Designing a minibinder for a Mariniradius protein

The target is the viral A-type inclusion protein from Mariniradius, or possibly one domain of it: MKKSWILLVSLIWFLLACGDNLKKENDSLKEDVIAIHDEVMPLMGDLKNYQKQVEKRISQADSLGMSPEEVADLKVMAGDLGNSFEGMFVWMRQFKSSYDDMTDEQVRDYLLEQKILIEKVNADIKKSMDSYKAKFGEK

The starting binder: DDDDDEEELLYRLFFLLWRIIRIERRLLKNNPRLADELLRIYFRVAEDATPASIINKMFYVIDIVYKYIYD

In silico complex, binder last:
Amino acid sequence: MKKSWILLVSLIWFLLACGDNLKKENDSLKEDVIAIHDEVMPLMGDLKNYQKQVEKRISQADSLGMSPEEVADLKVMAGDLGNSFEGMFVWMRQFKSSYDDMTDEQVRDYLLEQKILIEKVNADIKKSMDSYKAKFGEK
Amino acid sequence: DDDDDEEELLYRLFFLLWRIIRIERRLLKNNPRLADELLRIYFRVAEDATPASIINKMFYVIDIVYKYIYD
């Protein structure tokens, strides 16, 4: 009887330790997701400005004597800049920051998926801005 | 042009709210439930952002944190 009690208490202790590790993992994962979002938030003003500059050049295509190929390339760039900008707000509208209705395992899976999504948003923003800079320099 | 001005104001207010949330969450590090509530307010702004709604959320955030610090 006393040995059975010790095994039961040890199993309970083990289960509690596993749950505590997952909660700490989930807290860290949530902050990672937010940090990826925060990294590119200061760039969003420049991103919008780059989009507007490309759109302005497109609107001047005839007076600048631009070929159809040049205009098509700029339209792709403007689309990429605009889509990456809007992609941040699309992500924000669907991101849950409270998990009261979820198990710890569900929270982990959710945050891993969200990390992949915000990493793509972050990368798309950086890629579209780099394409602008490669074409036009930093300003 | 009036549309450009309102869009500019909207983004300026949105980025100001983001800065407020970052700062105020650090002040609430010892109250994770309240810090998480600030994140909820922030991310929900992206659903129906207007200048008035963002301004109201800024005052609400500041009031929450002020009451926490001085209570």
């Amino acid at each position: 009887m006393k040995k059975s009690w010790i095994l039961l208490v040890s199993l309970i202790w083990f289960l509690l330790a596993c749950g505590d590790n997952l909660k700490k993992e989930n807290d860290s994962l949530k902050e990672d997701v937010i940090a990826i979002h925060d990294e590119v938030m200061p760039l969003m003003g420049d991103l919008k400005n780059y989009q507007k500059q490309v759109e302005k050049r497109i609107s001047q295509a005839d007076s600048l004597g631009m070929s159809p190929e040049e205009v098509a390339d700029l339209k792709v760039m403007a689309g990429d800049l605009g889509n990456s900008f809007e992609g941040m707000f699309v992500w924000m509208r669907q991101f849950k920051s409270s998990y009261d209705d979820m198990t710890d395992e569900q929270v982990r899976d959710y945050l891993l998926e969200q990390k992949i999504l915000i990493e793509k948003v972050n990368a798309d923003i950086k890629k579209s801005m780099d394409s602008y800079k490669a074409k036009f320099g930093e300003k | 042009d009036d549309d450009d001005d309102e869009e500019e104001l909207l983004y300026r207010l949105f980025f100001l709210l983001w800065r407020i949330i970052r700062i105020e969450r650090r002040l609430l590090k010892n109250n994770p439930r309240l810090a998480d509530e600030l994140l909820r307010i922030y991310f929900r702004v992206a659903e129906d952002a207007t200048p008035a709604s963002i301004i109201n959320k800024m005052f609400y955030v500041i009031d929450i944190v002020y009451k926490y610090i001085y209570d």

All structures and binding outcomes here are computed, and none has been measured.

What do W18→F, R40→D and E47→R do to the binder? Result: a large predicted loss. The binder's W18 hydrogen-bonds to target D38 and rests against M41 and P42. Phenylalanine cannot make that bond, but the mutant has no reliable pose, so the cause is open.

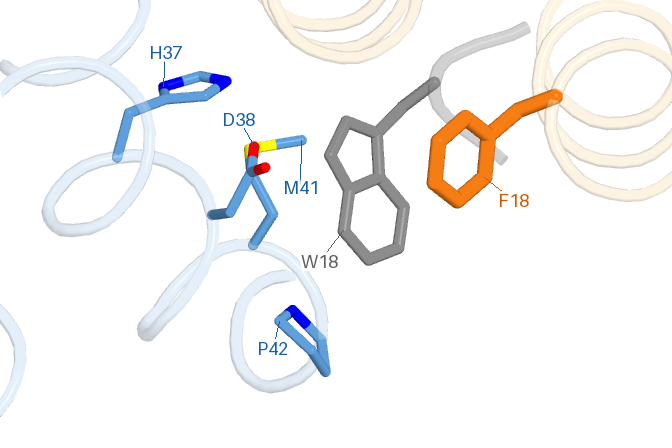
W18→F overlaid on the earlier pose, with the old side chain gray, the new one orange and target H37, D38, M41 and P42 blue. Throughout, dashed lines are the polar contacts of just the one model drawn; a bond that most other predictions lack is treated as absent in the text.

What about W18→F and R40→D with R22→K? Result: far less likely to bind, by the model. The binder's R22 only grazes target D38, as R40 does S97 and S98. The model cannot place this mutant either, and the two shared changes cannot be judged separately.

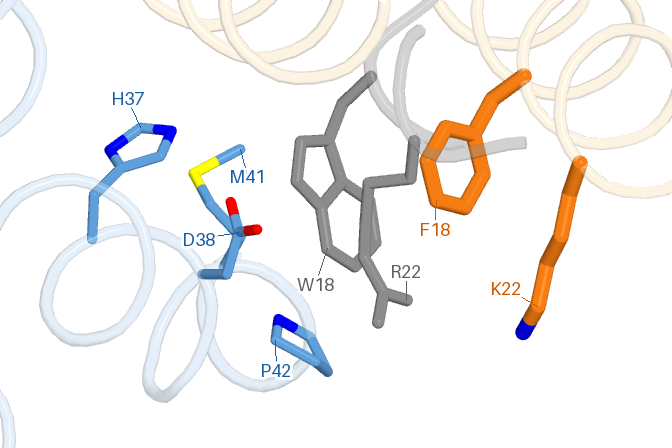
W18→F and R22→K overlaid on the earlier pose, near target D38, M41 and P42.

How do L39→W, A46→Y and E47→D fare? Result: predicted to be harmless, with no real gain, so they are not kept. W39 still packs against target I34, Y46 keeps R93 and trades M92 for F89, and D47 makes no stable contact. Positions 39 and 46 seem to have room for large rings.

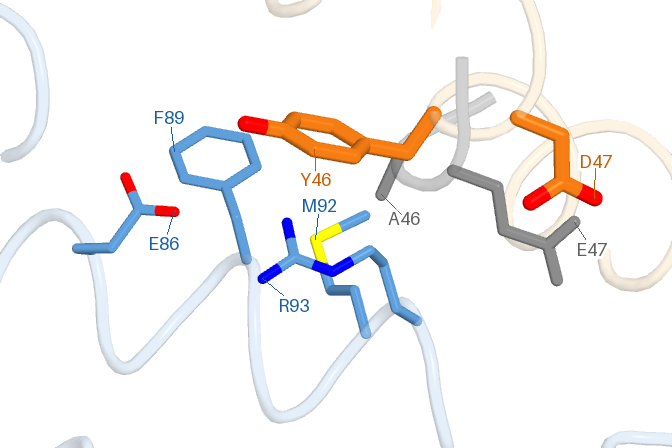
A46→Y and E47→D near target F89, M92 and R93.

What happens with F14→Y, R22→K and R40→D? Result: the mutant comes out ahead in the prediction and becomes the working design. On the first helix, Y14 stays against target F89 and M92 but leaves M41, while K22 forms a salt bridge with D38. On the second, D40 hydrogen-bonds to target S97. The binder's Y11 and F15 also pick up target F89 and F85, respectively. Firmer polar contacts around a hydrophobic center may explain the gain, though no change is isolated.

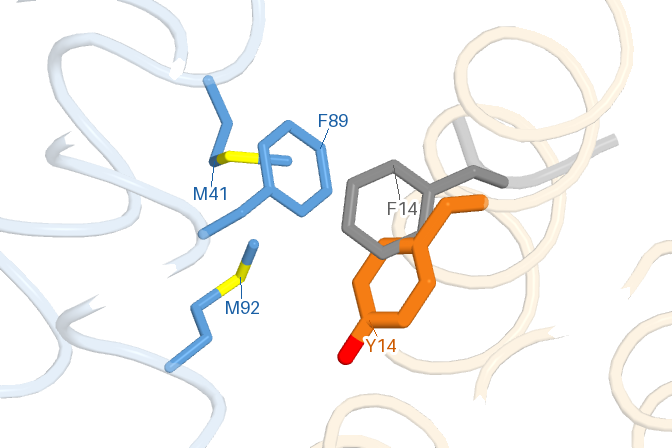
F14→Y beside target M41, F89 and M92.

How does the working design take W18→F, A49→N and Y70→N? Result: it underperforms badly in silico, with no dependable pose. Of the three, only W18 has steady target contacts. A49 in a loop and Y70 on the third helix could matter through the binder's fold.

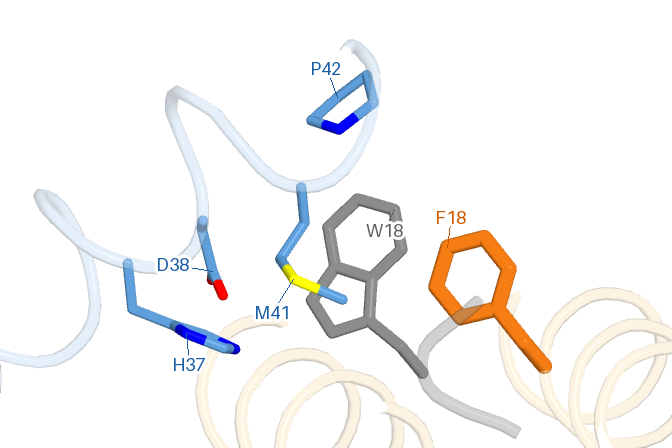
W18→F overlaid on the earlier pose, by target D38, M41 and P42.

What about Y14→K, L39→A and A46→R? Result: predicted to be very harmful, leaving the docking uncertain. The original residues cover target F89, M92 and I34. Two new charges beside greasy side chains, plus less bulk against I34, probably suit this surface poorly.

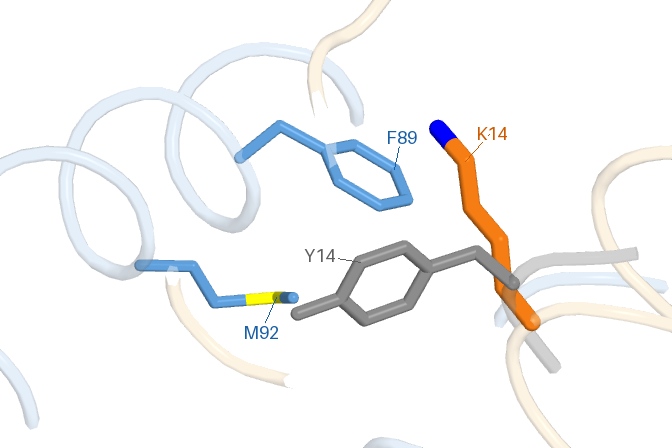
Y14→K beside target F89 and M92.

What follows from E8→S, F15→L and L39→P? Result: the mutant falls far behind in the prediction and finds no convincing pose. Serine cannot keep E8's salt bridge with target K52, and leucine lacks the ring F15 sets among M41, M44, F85 and F89. Proline may also disrupt the second helix.

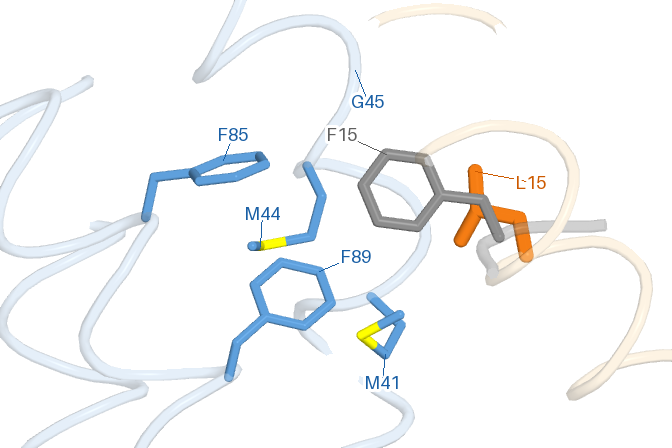
F15→L among target M41, M44, F85 and F89.

How do E8→R, D36→N and F43→M compare? Result: a heavy predicted loss, with no settled binding mode. Arginine puts a positive charge near target K52, and methionine replaces a ring nestled among I34, W91, M92 and F95. Either could hurt, whereas D36 only brushes target K30.

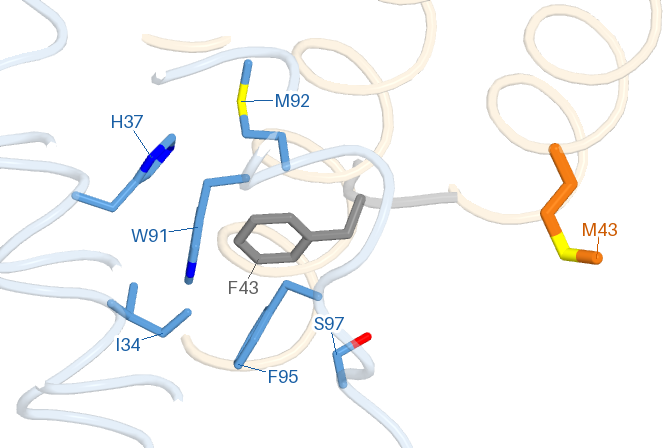
F43→M overlaid on the earlier pose, among target I34, W91, M92 and F95.

What do E7→I, K22→V, D36→S and A46→L bring? Result: the modelled chance of binding drops sharply, and the pose is unresolved. E7 and D36 hardly reach the target, but valine forfeits K22's salt bridge to target D38. Size alone is a weak explanation at 46, where tyrosine fit earlier.

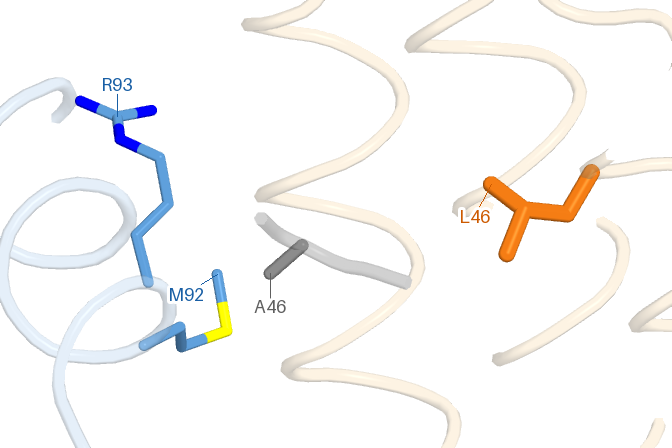
A46→L overlaid on the earlier pose, near target M92 and R93.

And W18→F with E47→R and S53→N? Result: more likely to bind, by the model, so this becomes the working design. F18 packs against target D38, M41 and P42 without tryptophan's hydrogen bond. R47 hydrogen-bonds to the backbone of target R93 and F95, while the binder's R44 gives up its bond to F95. N53 makes no lasting contact. Arginine's reach to the backbone may help, but W18→F and E47→R both appeared in the first mutant, so their value seems to depend on the surrounding sequence.

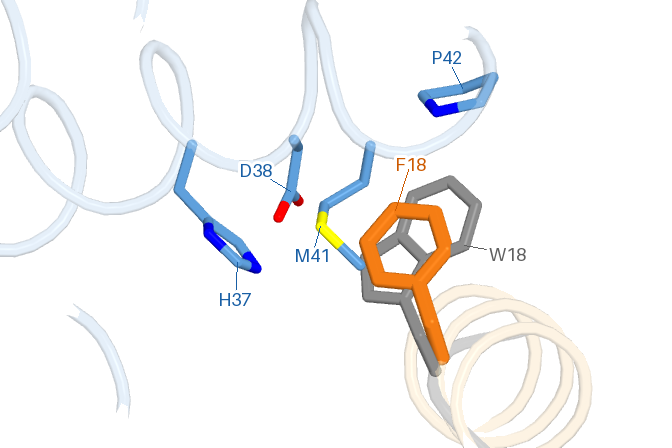
W18→F against target D38, M41 and P42.

What if F18→W comes with D36→S, F43→T and A46→L? Result: far behind in the prediction, with no trustworthy pose. D36 now forms a salt bridge with target K30, which serine cannot do, and threonine is probably too small for F43's hydrophobic site. Tryptophan was tolerated at 18 before, making it a less likely cause.

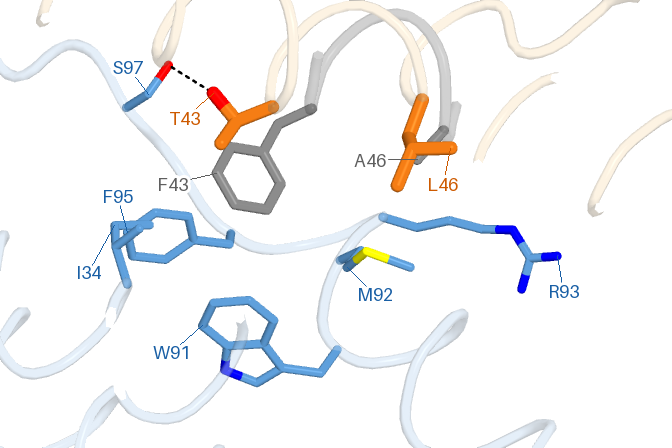
F43→T and A46→L near target I34, W91, M92, R93 and F95.

How about Y11→F, Y42→L and R47→Y? Result: predicted to be strongly harmful, and the model cannot dock the mutant reliably. Phenylalanine retains the ring Y11 lays against target K48, F85 and F89. Leucine, though, cannot make Y42's hydrogen bond to target H37, and tyrosine is unlikely to reproduce R47's backbone bonds.

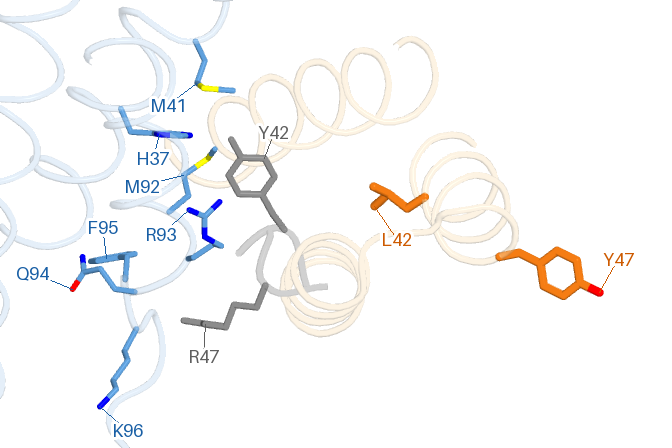
R47→Y and Y42→L overlaid on the earlier pose, near target H37, M92, R93 and F95.

What comes of E8→Q, F15→N, D40→G and R47→Y? Result: a steep predicted loss, without a clear pose. Asparagine puts a small polar group in F15's greasy site. The other changes remove the side chains that bond to target K52, S97 and the backbone of R93 and F95, so several causes are plausible.

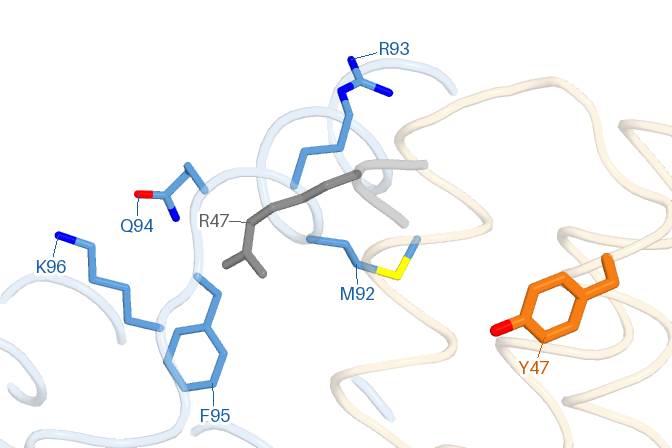
R47→Y overlaid on the earlier pose, by target R93 and F95.

How do D36→E, D40→E and R47→M perform? Result: much less likely to bind, by the model, with the pose in doubt. The acids keep their charge, but their extra length may misalign them with target K30 and S97. Methionine lacks arginine's hydrogen bond donors, perhaps the larger cost.

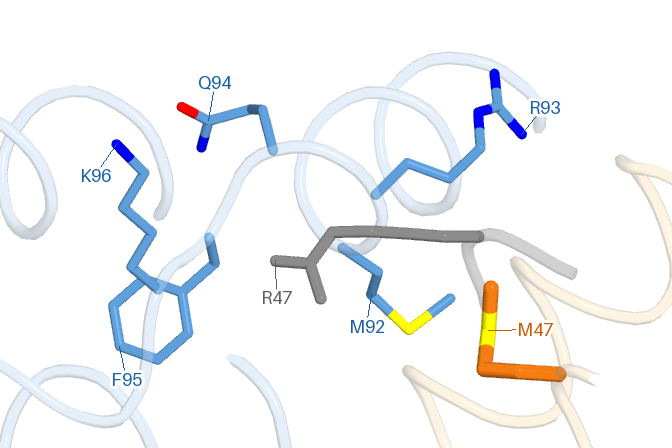
R47→M overlaid on the earlier pose, by target R93 and F95.

What about R12→N, F18→S, D36→F and A46→V? Result: the mutant severely underperforms in silico and cannot be placed with confidence. R12 only skims target G45. The likelier causes are serine leaving target M41 and P42 uncovered, and phenylalanine removing the charge paired with K30.

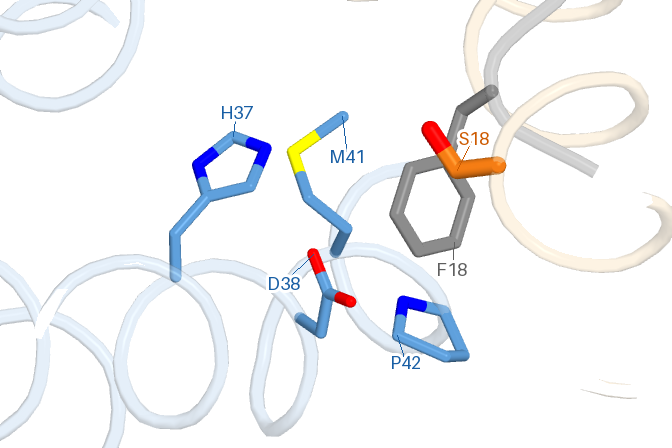
F18→S overlaid on the earlier pose, by target D38, M41 and P42.

What do R12→H, D40→L and F43→Y do? Result: a large predicted loss, though a pose survives. H12 has no steady contact, and L40 cannot hydrogen-bond to target S97. Y43 gains a hydrogen bond to target H37 but leaves I34. The binder's F15 also loses target F89, and R47 its bond to F95. The new bond apparently does not make up for these losses.

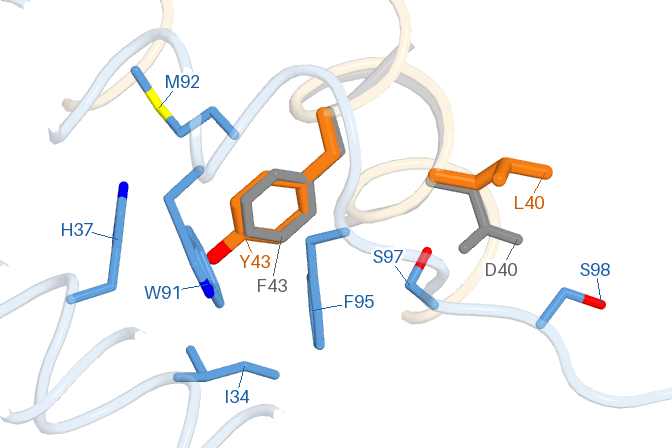
F43→Y and D40→L near target I34, H37, F95 and S97.

What happens with L10→A, N56→E, K57→A and I69→L? Result: a predicted gain, and all four are kept. None of these positions, on the first and third helices, has steady target contact before or after, and the binder's A46 loses its packing on target R93. The contacts do not explain the improvement, which may come through the binder's own fold.

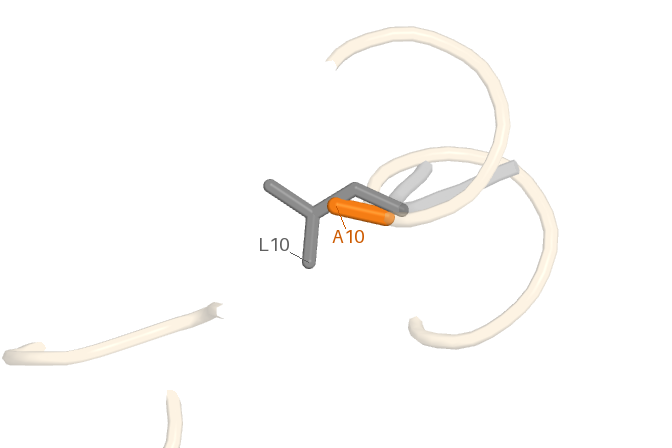
L10→A, with no target residue close enough to draw.

That mutant is the best design overall, with a confidently modelled interface, and is predicted to be far more likely to bind than the start: DDDDDEEELAYRLYFLLFRIIKIERRLLKNNPRLADELLDIYFRVARDATPANIIEAMFYVIDIVYKYLYD

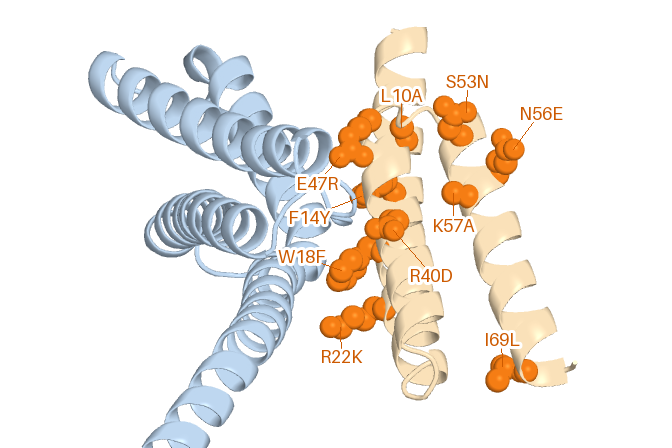
The final complex, with the target pale blue, the binder pale orange and side chains that differ from the start as orange spheres.

For this target, the predictions favor an aromatic center. Binder Y11, Y14, F15 and F18 cover the patch around target M41, F85, F89 and M92. Y42 hydrogen-bonds to target H37, F43 sits among I34, W91, M92 and F95, and L39 adds hydrophobic bulk against I34. At the rim, they favor an acid at 8 for target K52, lysine at 22 for D38, aspartate at 40 for S97, and arginine at 47 for the backbone of R93 and F95.

The predictions disfavor small or charged replacements for the central rings, proline within a helix, and removal of the rim's bonding groups. Since every mutant combines several changes, these preferences are inferences, and a change that fares badly in one sequence can do well in another.